Student: The target is a DUF4387 domain-containing protein: MQTLGDIASLMRSKNAGPFYMTFDFMFENEEKYEQARTSTNLTPERIASLYGVPAESVQIHHYRPAWAIKVTMPRKAPSCDPLDTDTHGGQQFAPMVDLPL

The starting antibody Fv is: VH: QVQLVQSGAEVKKPGASVKVSCKASGYTFDDNVIHWVRQAPGQGLEWMGYIILDYDMMKYHQNFKDRVTMTRDTSISTAYMELSRLRSDDTAVYYCARKDEKSPIPMIFRYWGQGTTVTVSS VL: DIVMSQSPSSLSASVGDRVTITCKSSQSLYSTVHGKNSLAWYQQKPGKSPKLLIYWATDRASGVPDRFSGSGSGTDFTLTISSLQPEDFATYYCQQTYNTNTFGQGTKLEIK

Tutor: All structures and binding effects here are computed, not measured.

Student: Numbering sequentially along each chain, heavy-chain Tyr50 hydrogen-bonds to the target's Ala66 backbone, while light-chain Thr32 and Asn99 contact its Glu31 and Glu28. I'm worried heavy-chain Y50F with light-chain T32V and N99E might wreck binding. Should I be?

Tutor: No, predicted binding stays about level, and the parent sequence is kept. Phe50 loses the hydrogen bond but touches target Met26, and Val32 retains a backbone bond to Glu31. Glu99 forms a salt bridge with target Lys32 but sits near negative Glu28, so gains and costs may cancel.

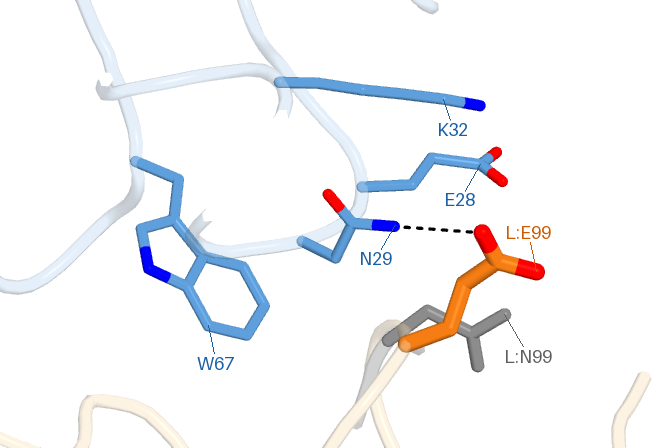
Light-chain N99E, old side chain gray and new orange, with target Glu28, Asn29 and Lys32 in blue. Dashes in these pictures mark polar contacts in a single prediction; the description keeps to bonds found in a majority of the models.

Student: Heavy-chain Ile52 rests against target Tyr63 and Ala66, heavy-chain Met58 grazes target Arg12, and light-chain Tyr98 meets target Asn29 and Glu31. What's the verdict on heavy-chain I52L and M58D with light-chain Y98F?

Tutor: Neutral in the predictions, so none is kept. Asp58 makes a salt bridge with Arg12, perhaps offset by Leu52 losing Ala66 and Phe98 losing Asn29.

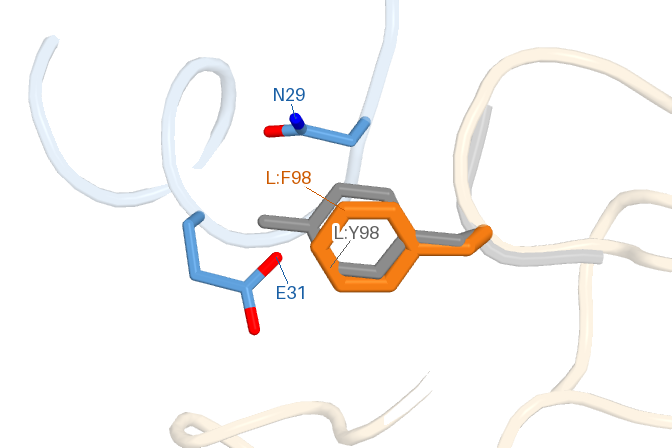
Light-chain Y98F with target Asn29 and Glu31.

Student: Heavy-chain Y50F and light-chain Y98P replace the tyrosines touching target Ala66, Asn29 and Glu31. Does this candidate still hold on as well?

Tutor: No, it is predicted to hold far less well, and no reliable complex emerges. Y50F appears in an earlier neutral candidate, so suspicion falls on proline, which removes the aromatic ring and constrains the backbone.

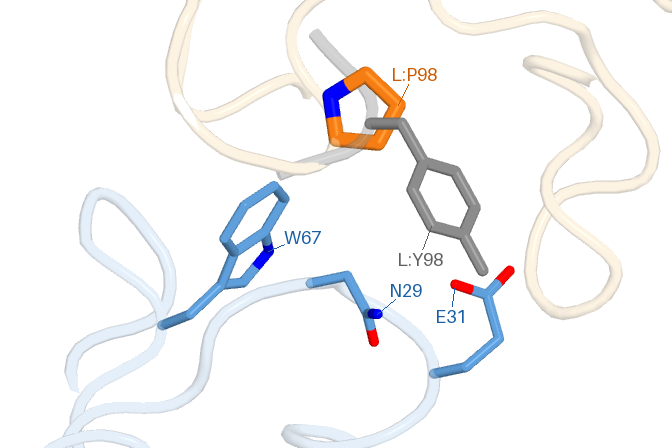
Light-chain Y98P with target Asn29, Glu31 and Trp67.

Student: Heavy-chain Pro106 lies against target Pro65 and Trp67, and light-chain His34 against target Glu30. Do P106Y and H34K compromise recognition?

Tutor: Yes, predicted recognition suffers badly. Tyrosine might crowd or reshape the third heavy-chain binding loop, but there is no trustworthy structure to explain the loss.

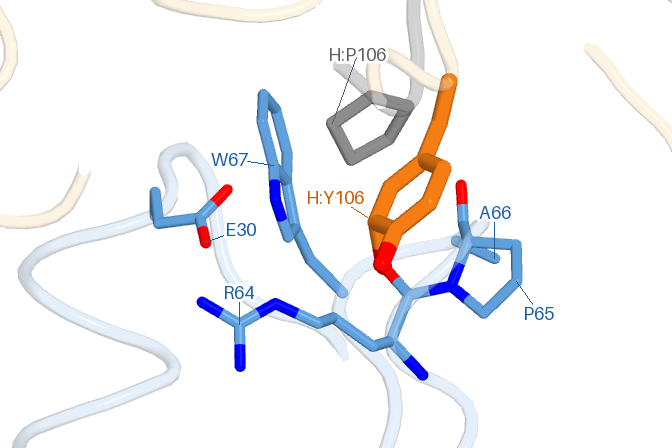
Heavy-chain P106Y with target Arg64, Pro65 and Trp67.

Student: Heavy-chain Met58 only brushes target Arg12 and Met26, while heavy-chain Met107 touches target Trp67. I'm worried M58E and M107F might wreck binding. Should I be?

Tutor: No, they are expected to enhance it, and this becomes the parent sequence. Glu58 makes a backbone hydrogen bond to Arg12, and Phe107 lies against Trp67. An acid near arginine and a ring beside tryptophan are both plausible contributors.

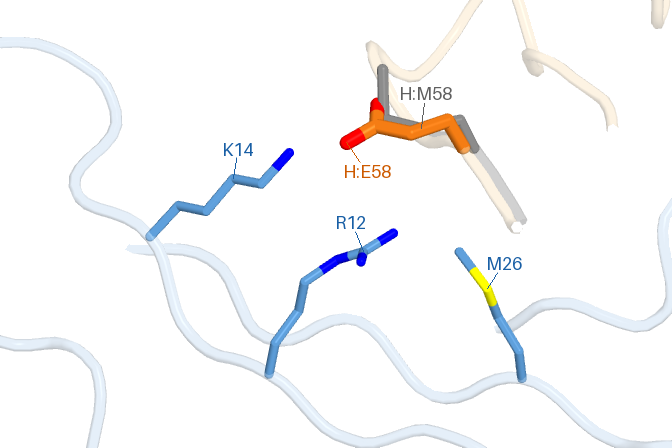
Heavy-chain M58E with target Arg12, Lys14 and Met26.

Student: In the second heavy-chain loop, Ile52 contacts target Tyr63 and Ala66, Tyr55 contacts target His61, Tyr63 and Lys70, and Asp56 makes a backbone bond to target Lys14. What's the verdict on I52M, Y55E and D56E?

Tutor: Favourable: predicted binding improves, and all three join the parent sequence. Met52 touches Tyr63, Glu55 hydrogen-bonds to it, and Glu56 forms a salt bridge with Lys14. Glutamate's charge and reach probably suit this basic patch, though no change is tested alone.

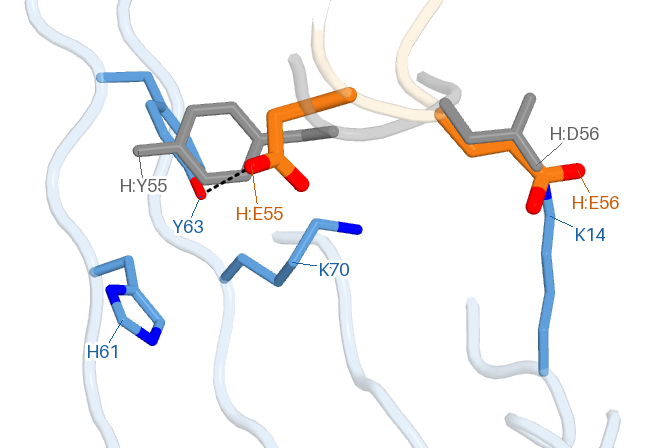
Heavy-chain D56E and Y55E with target Lys14, His61, Tyr63 and Lys70.

Student: Light-chain His34 now touches target Glu30 and hydrogen-bonds to target Arg64; light-chain Asn99 does likewise with target Glu28 and Asn29. Does the H34S and N99S candidate hold on as well as before?

Tutor: Yes, and even better by prediction, so both are carried forward. The serines scarcely reach the target, but light-chain Ser31 gains a hydrogen bond to Glu30, and light-chain Thr32 settles against target Glu31. Smaller side chains may let their neighbours fit more closely.

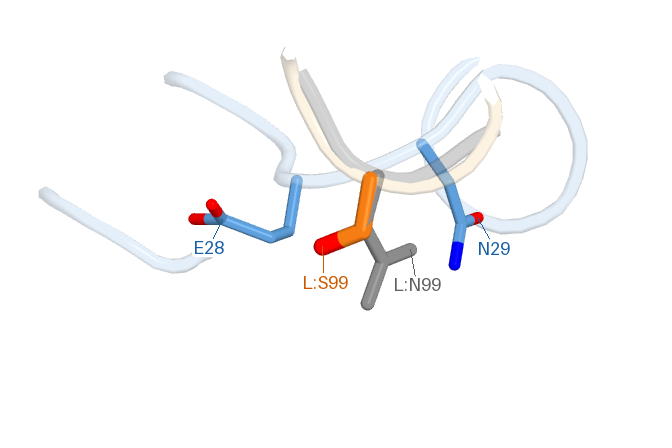
Light-chain N99S with target Glu28 and Asn29.

Student: Heavy-chain Pro106 sits on target Pro65 and Trp67, while light-chain Ser34 and Thr97 skim target Glu30 and Trp67. Do P106R, S34R and T97Q compromise recognition?

Tutor: Yes, severely, according to the predictions. Arg34 pairs with Glu30 and Gln97 remains peripheral, but both new arginines approach the target's positive Arg64. Repulsion may shift the antibody, since heavy-chain Glu55 and Glu56 also lose their bonds to target Tyr63 and Lys14.

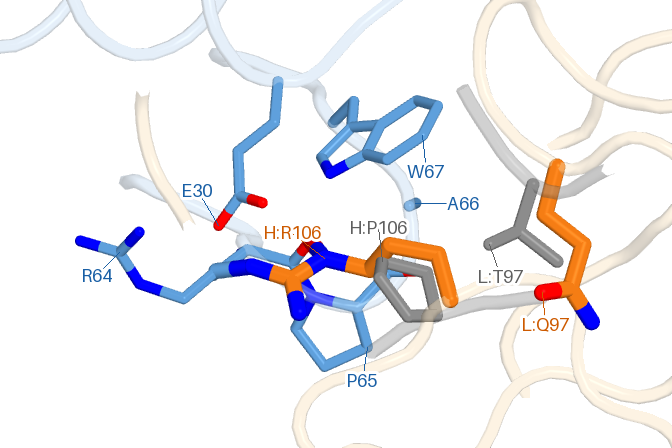
Heavy-chain P106R and light-chain T97Q with target Arg64, Pro65 and Trp67.

Student: Heavy-chain Met57 nestles among target Asp24, Met26, Tyr63, Ala68 and Lys70, and light-chain Thr97 grazes target Trp67. I'm worried M57V and T97F might wreck binding. Should I be?

Tutor: Yes, binding is predicted to worsen. Val57 reaches only Met26 and Tyr63, and Phe97 still hardly meets Trp67. Short, branched valine probably cannot fill the space that flexible methionine does.

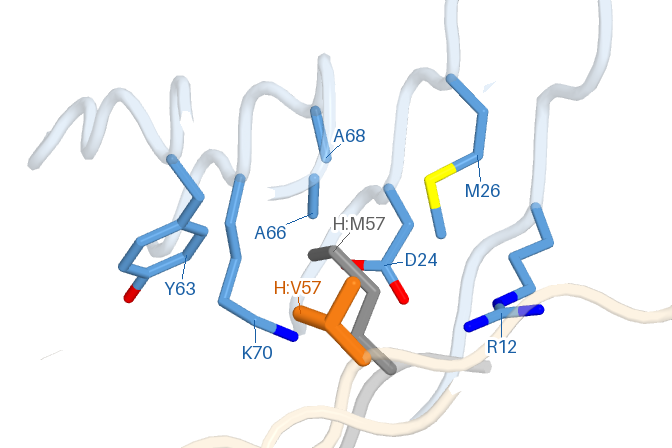
Heavy-chain M57V with target Asp24, Met26, Tyr63, Ala68 and Lys70.

Student: Light-chain Val33 lies against target Glu30, Glu31 and Glu34, and light-chain Ser99 brushes target Glu28 and Asn29. What's the verdict on V33K and S99K?

Tutor: Unfavourable, with much weaker predicted binding. Lys33 loses nearly all contact with that acidic helix. Lys99 forms a salt bridge with Glu28, but heavy-chain Lys59 loses its own. Adding opposite charge seems to cost fit while merely exchanging partners.

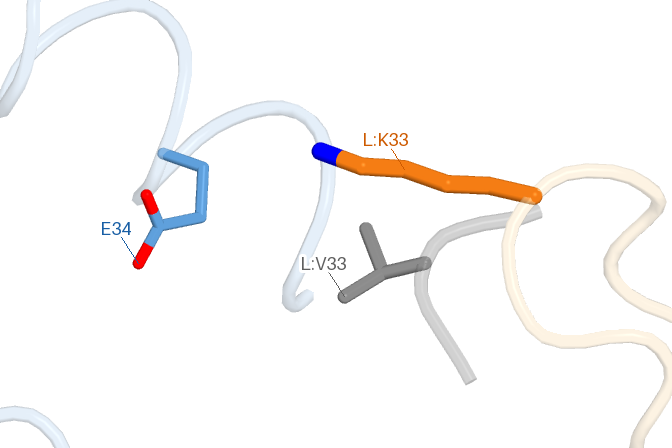
Light-chain V33K near target Glu34, with the old binder overlaid on the new pose.

Student: Heavy-chain Glu55 and Glu56 bond to target Tyr63 and Lys14, and heavy-chain Pro106 meets target Pro65 and Trp67. Does the E55D, E56D and P106D candidate hold on as well?

Tutor: No, its modelled hold is weaker. Asp55 and Asp56 keep those bonds, and Asp55 adds a salt bridge with target Lys70. Asp106 pairs with target Arg64 but approaches negative target Glu30. The contacts don't clearly explain the decline; that repulsion or losing proline's rigidity may matter.

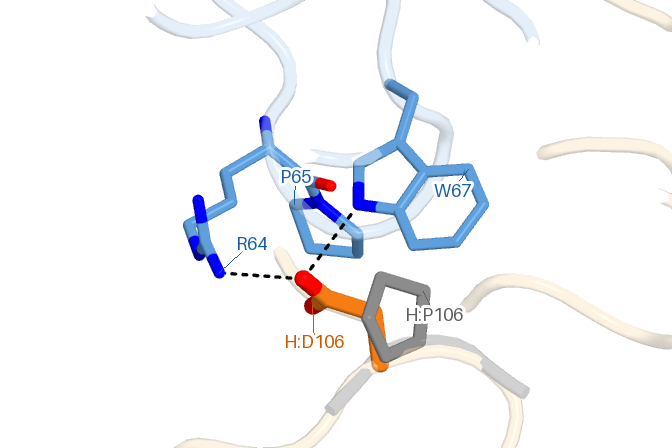
Heavy-chain P106D with target Arg64, Pro65 and Trp67.

Student: Heavy-chain Arg110 has no lasting target contact, and light-chain Ser99 only skims target Glu28 and Asn29. Do R110H and S99Q compromise recognition?

Tutor: No, predicted recognition is essentially unaffected, and the parent sequence stays. His110 makes no stable contact either, while Gln99 leans on Glu28. Neither side chain seems to contribute much.

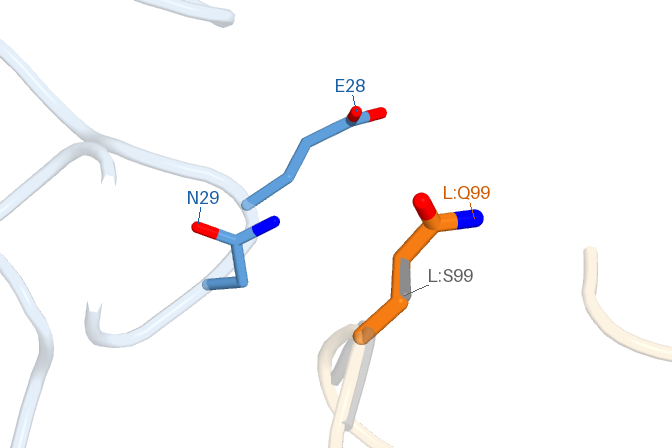
Light-chain S99Q with target Glu28 and Asn29.

Student: Heavy-chain Glu55 hydrogen-bonds to target Tyr63, and heavy-chain Lys99 touches target Pro65. I'm worried E55F and K99M might wreck binding. Should I be?

Tutor: Yes, weaker binding is expected. Both replacements still touch those partners, but Phe55 cannot make the hydrogen bond, and neighbouring Glu56 loses its salt bridge with target Lys14. Those polar losses are a likely cause.

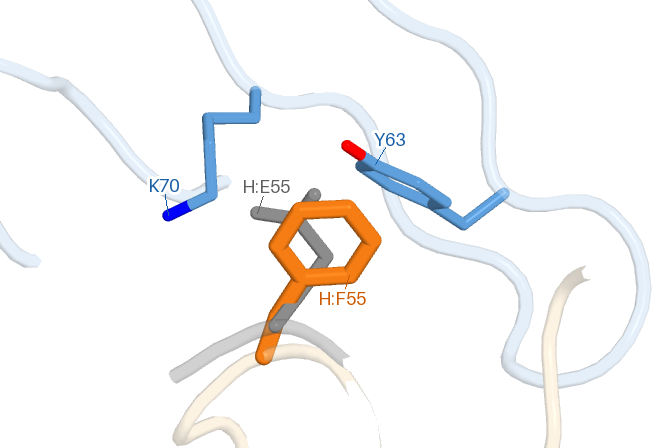
Heavy-chain E55F with target Tyr63 and Lys70.

Student: Heavy-chain Val33 rests on target Pro65, and light-chain Ser34 grazes target Glu30. What's the verdict on heavy-chain V33T with light-chain S34D?

Tutor: Unfavourable, with far weaker computed binding. Thr33 loses the Pro65 contact. Asp34 pairs with target Arg64 but sits near Glu30, which loses its hydrogen bond to light-chain Ser31. Lost nonpolar packing, repulsion or both could be responsible.

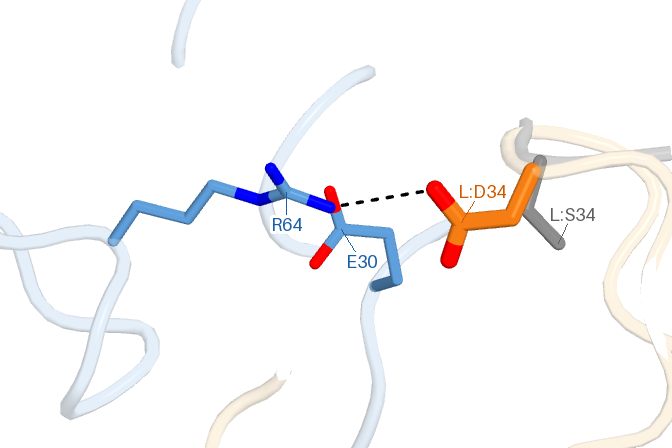
Light-chain S34D with target Glu30 and Arg64.

Student: Heavy-chain Glu56 pairs with target Lys14, heavy-chain Glu58 now with both Lys14 and Arg12, and light-chain Tyr98 contacts target Asn29 and Glu31. With E56Q, E58D and Y98V, does the candidate hold on as well?

Tutor: No, it is predicted to hold far less well, with no dependable structure to inspect. Removing a charge, shortening an acid and losing an aromatic ring could each contribute.

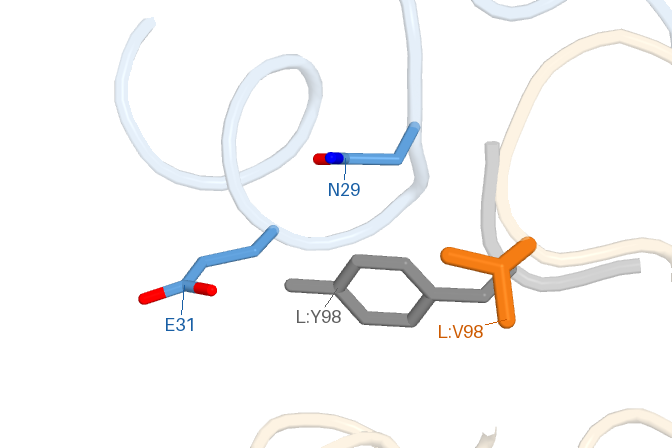
Light-chain Y98V with target Asn29 and Glu31.

Student: Heavy-chain Glu58 bridges target Arg12 and Lys14, and light-chain Val33 fits against target Glu30, Glu31 and Glu34. Do E58M and V33R compromise recognition?

Tutor: Yes, predicted recognition is greatly compromised. Met58 forfeits the salt bridges, Arg33 loses Glu31, and light-chain Ser31 trades Glu30 for Glu31. Both charge pairing and fit probably suffer.

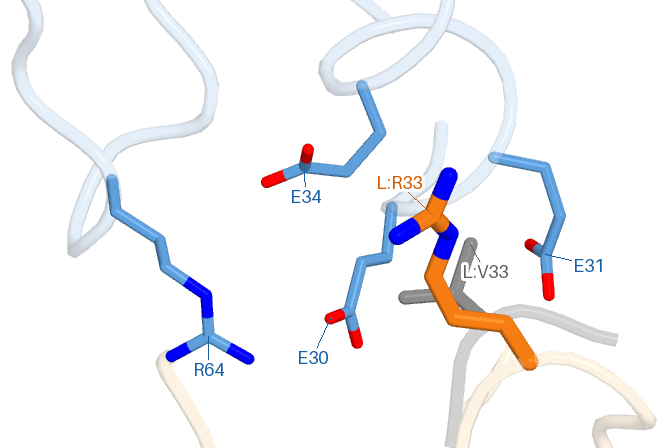
Light-chain V33R with target Glu30, Glu31 and Glu34.

Student: Which sequence comes out best?

Tutor: The one carrying heavy-chain I52M, Y55E, D56E, M58E and M107F with light-chain H34S and N99S: VH: QVQLVQSGAEVKKPGASVKVSCKASGYTFDDNVIHWVRQAPGQGLEWMGYIMLDEEMEKYHQNFKDRVTMTRDTSISTAYMELSRLRSDDTAVYYCARKDEKSPIPFIFRYWGQGTTVTVSS VL: DIVMSQSPSSLSASVGDRVTITCKSSQSLYSTVSGKNSLAWYQQKPGKSPKLLIYWATDRASGVPDRFSGSGSGTDFTLTISSLQPEDFATYYCQQTYSTNTFGQGTKLEIK

Its predicted binding is far better than the start's, with moderate confidence in the modelled interface.

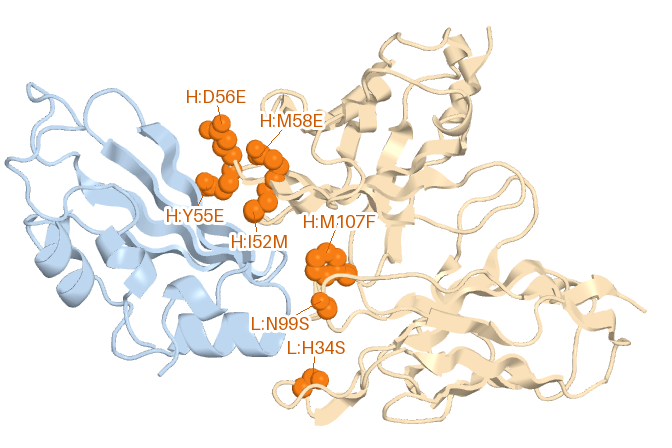
The final complex, target pale blue and binder pale orange, with changed side chains as orange spheres.

Student: So what does this target want from a binder?

Tutor: The predictions favour glutamates at heavy-chain 55, 56 and 58, facing target Tyr63, Lys14 and Arg12. Alongside them, long, flexible Met57 packs around target Met26, and Lys59 pairs with target Glu28. Target Pro65 and Trp67 suit nonpolar heavy-chain Val33, Pro106 and Phe107. Around the target's acidic helix, the preference is for light-chain Val33, an aromatic residue at 98 and small, neutral residues at 34 and 99, though 99 is more forgiving.

Candidates fare worse when they replace heavy-chain Pro106, put a charge at light-chain 33 or 34, or lose the aromatic ring at light-chain 98. Because the changes come in groups, each preference is an inference, but a new salt bridge is repeatedly not enough to improve predicted binding.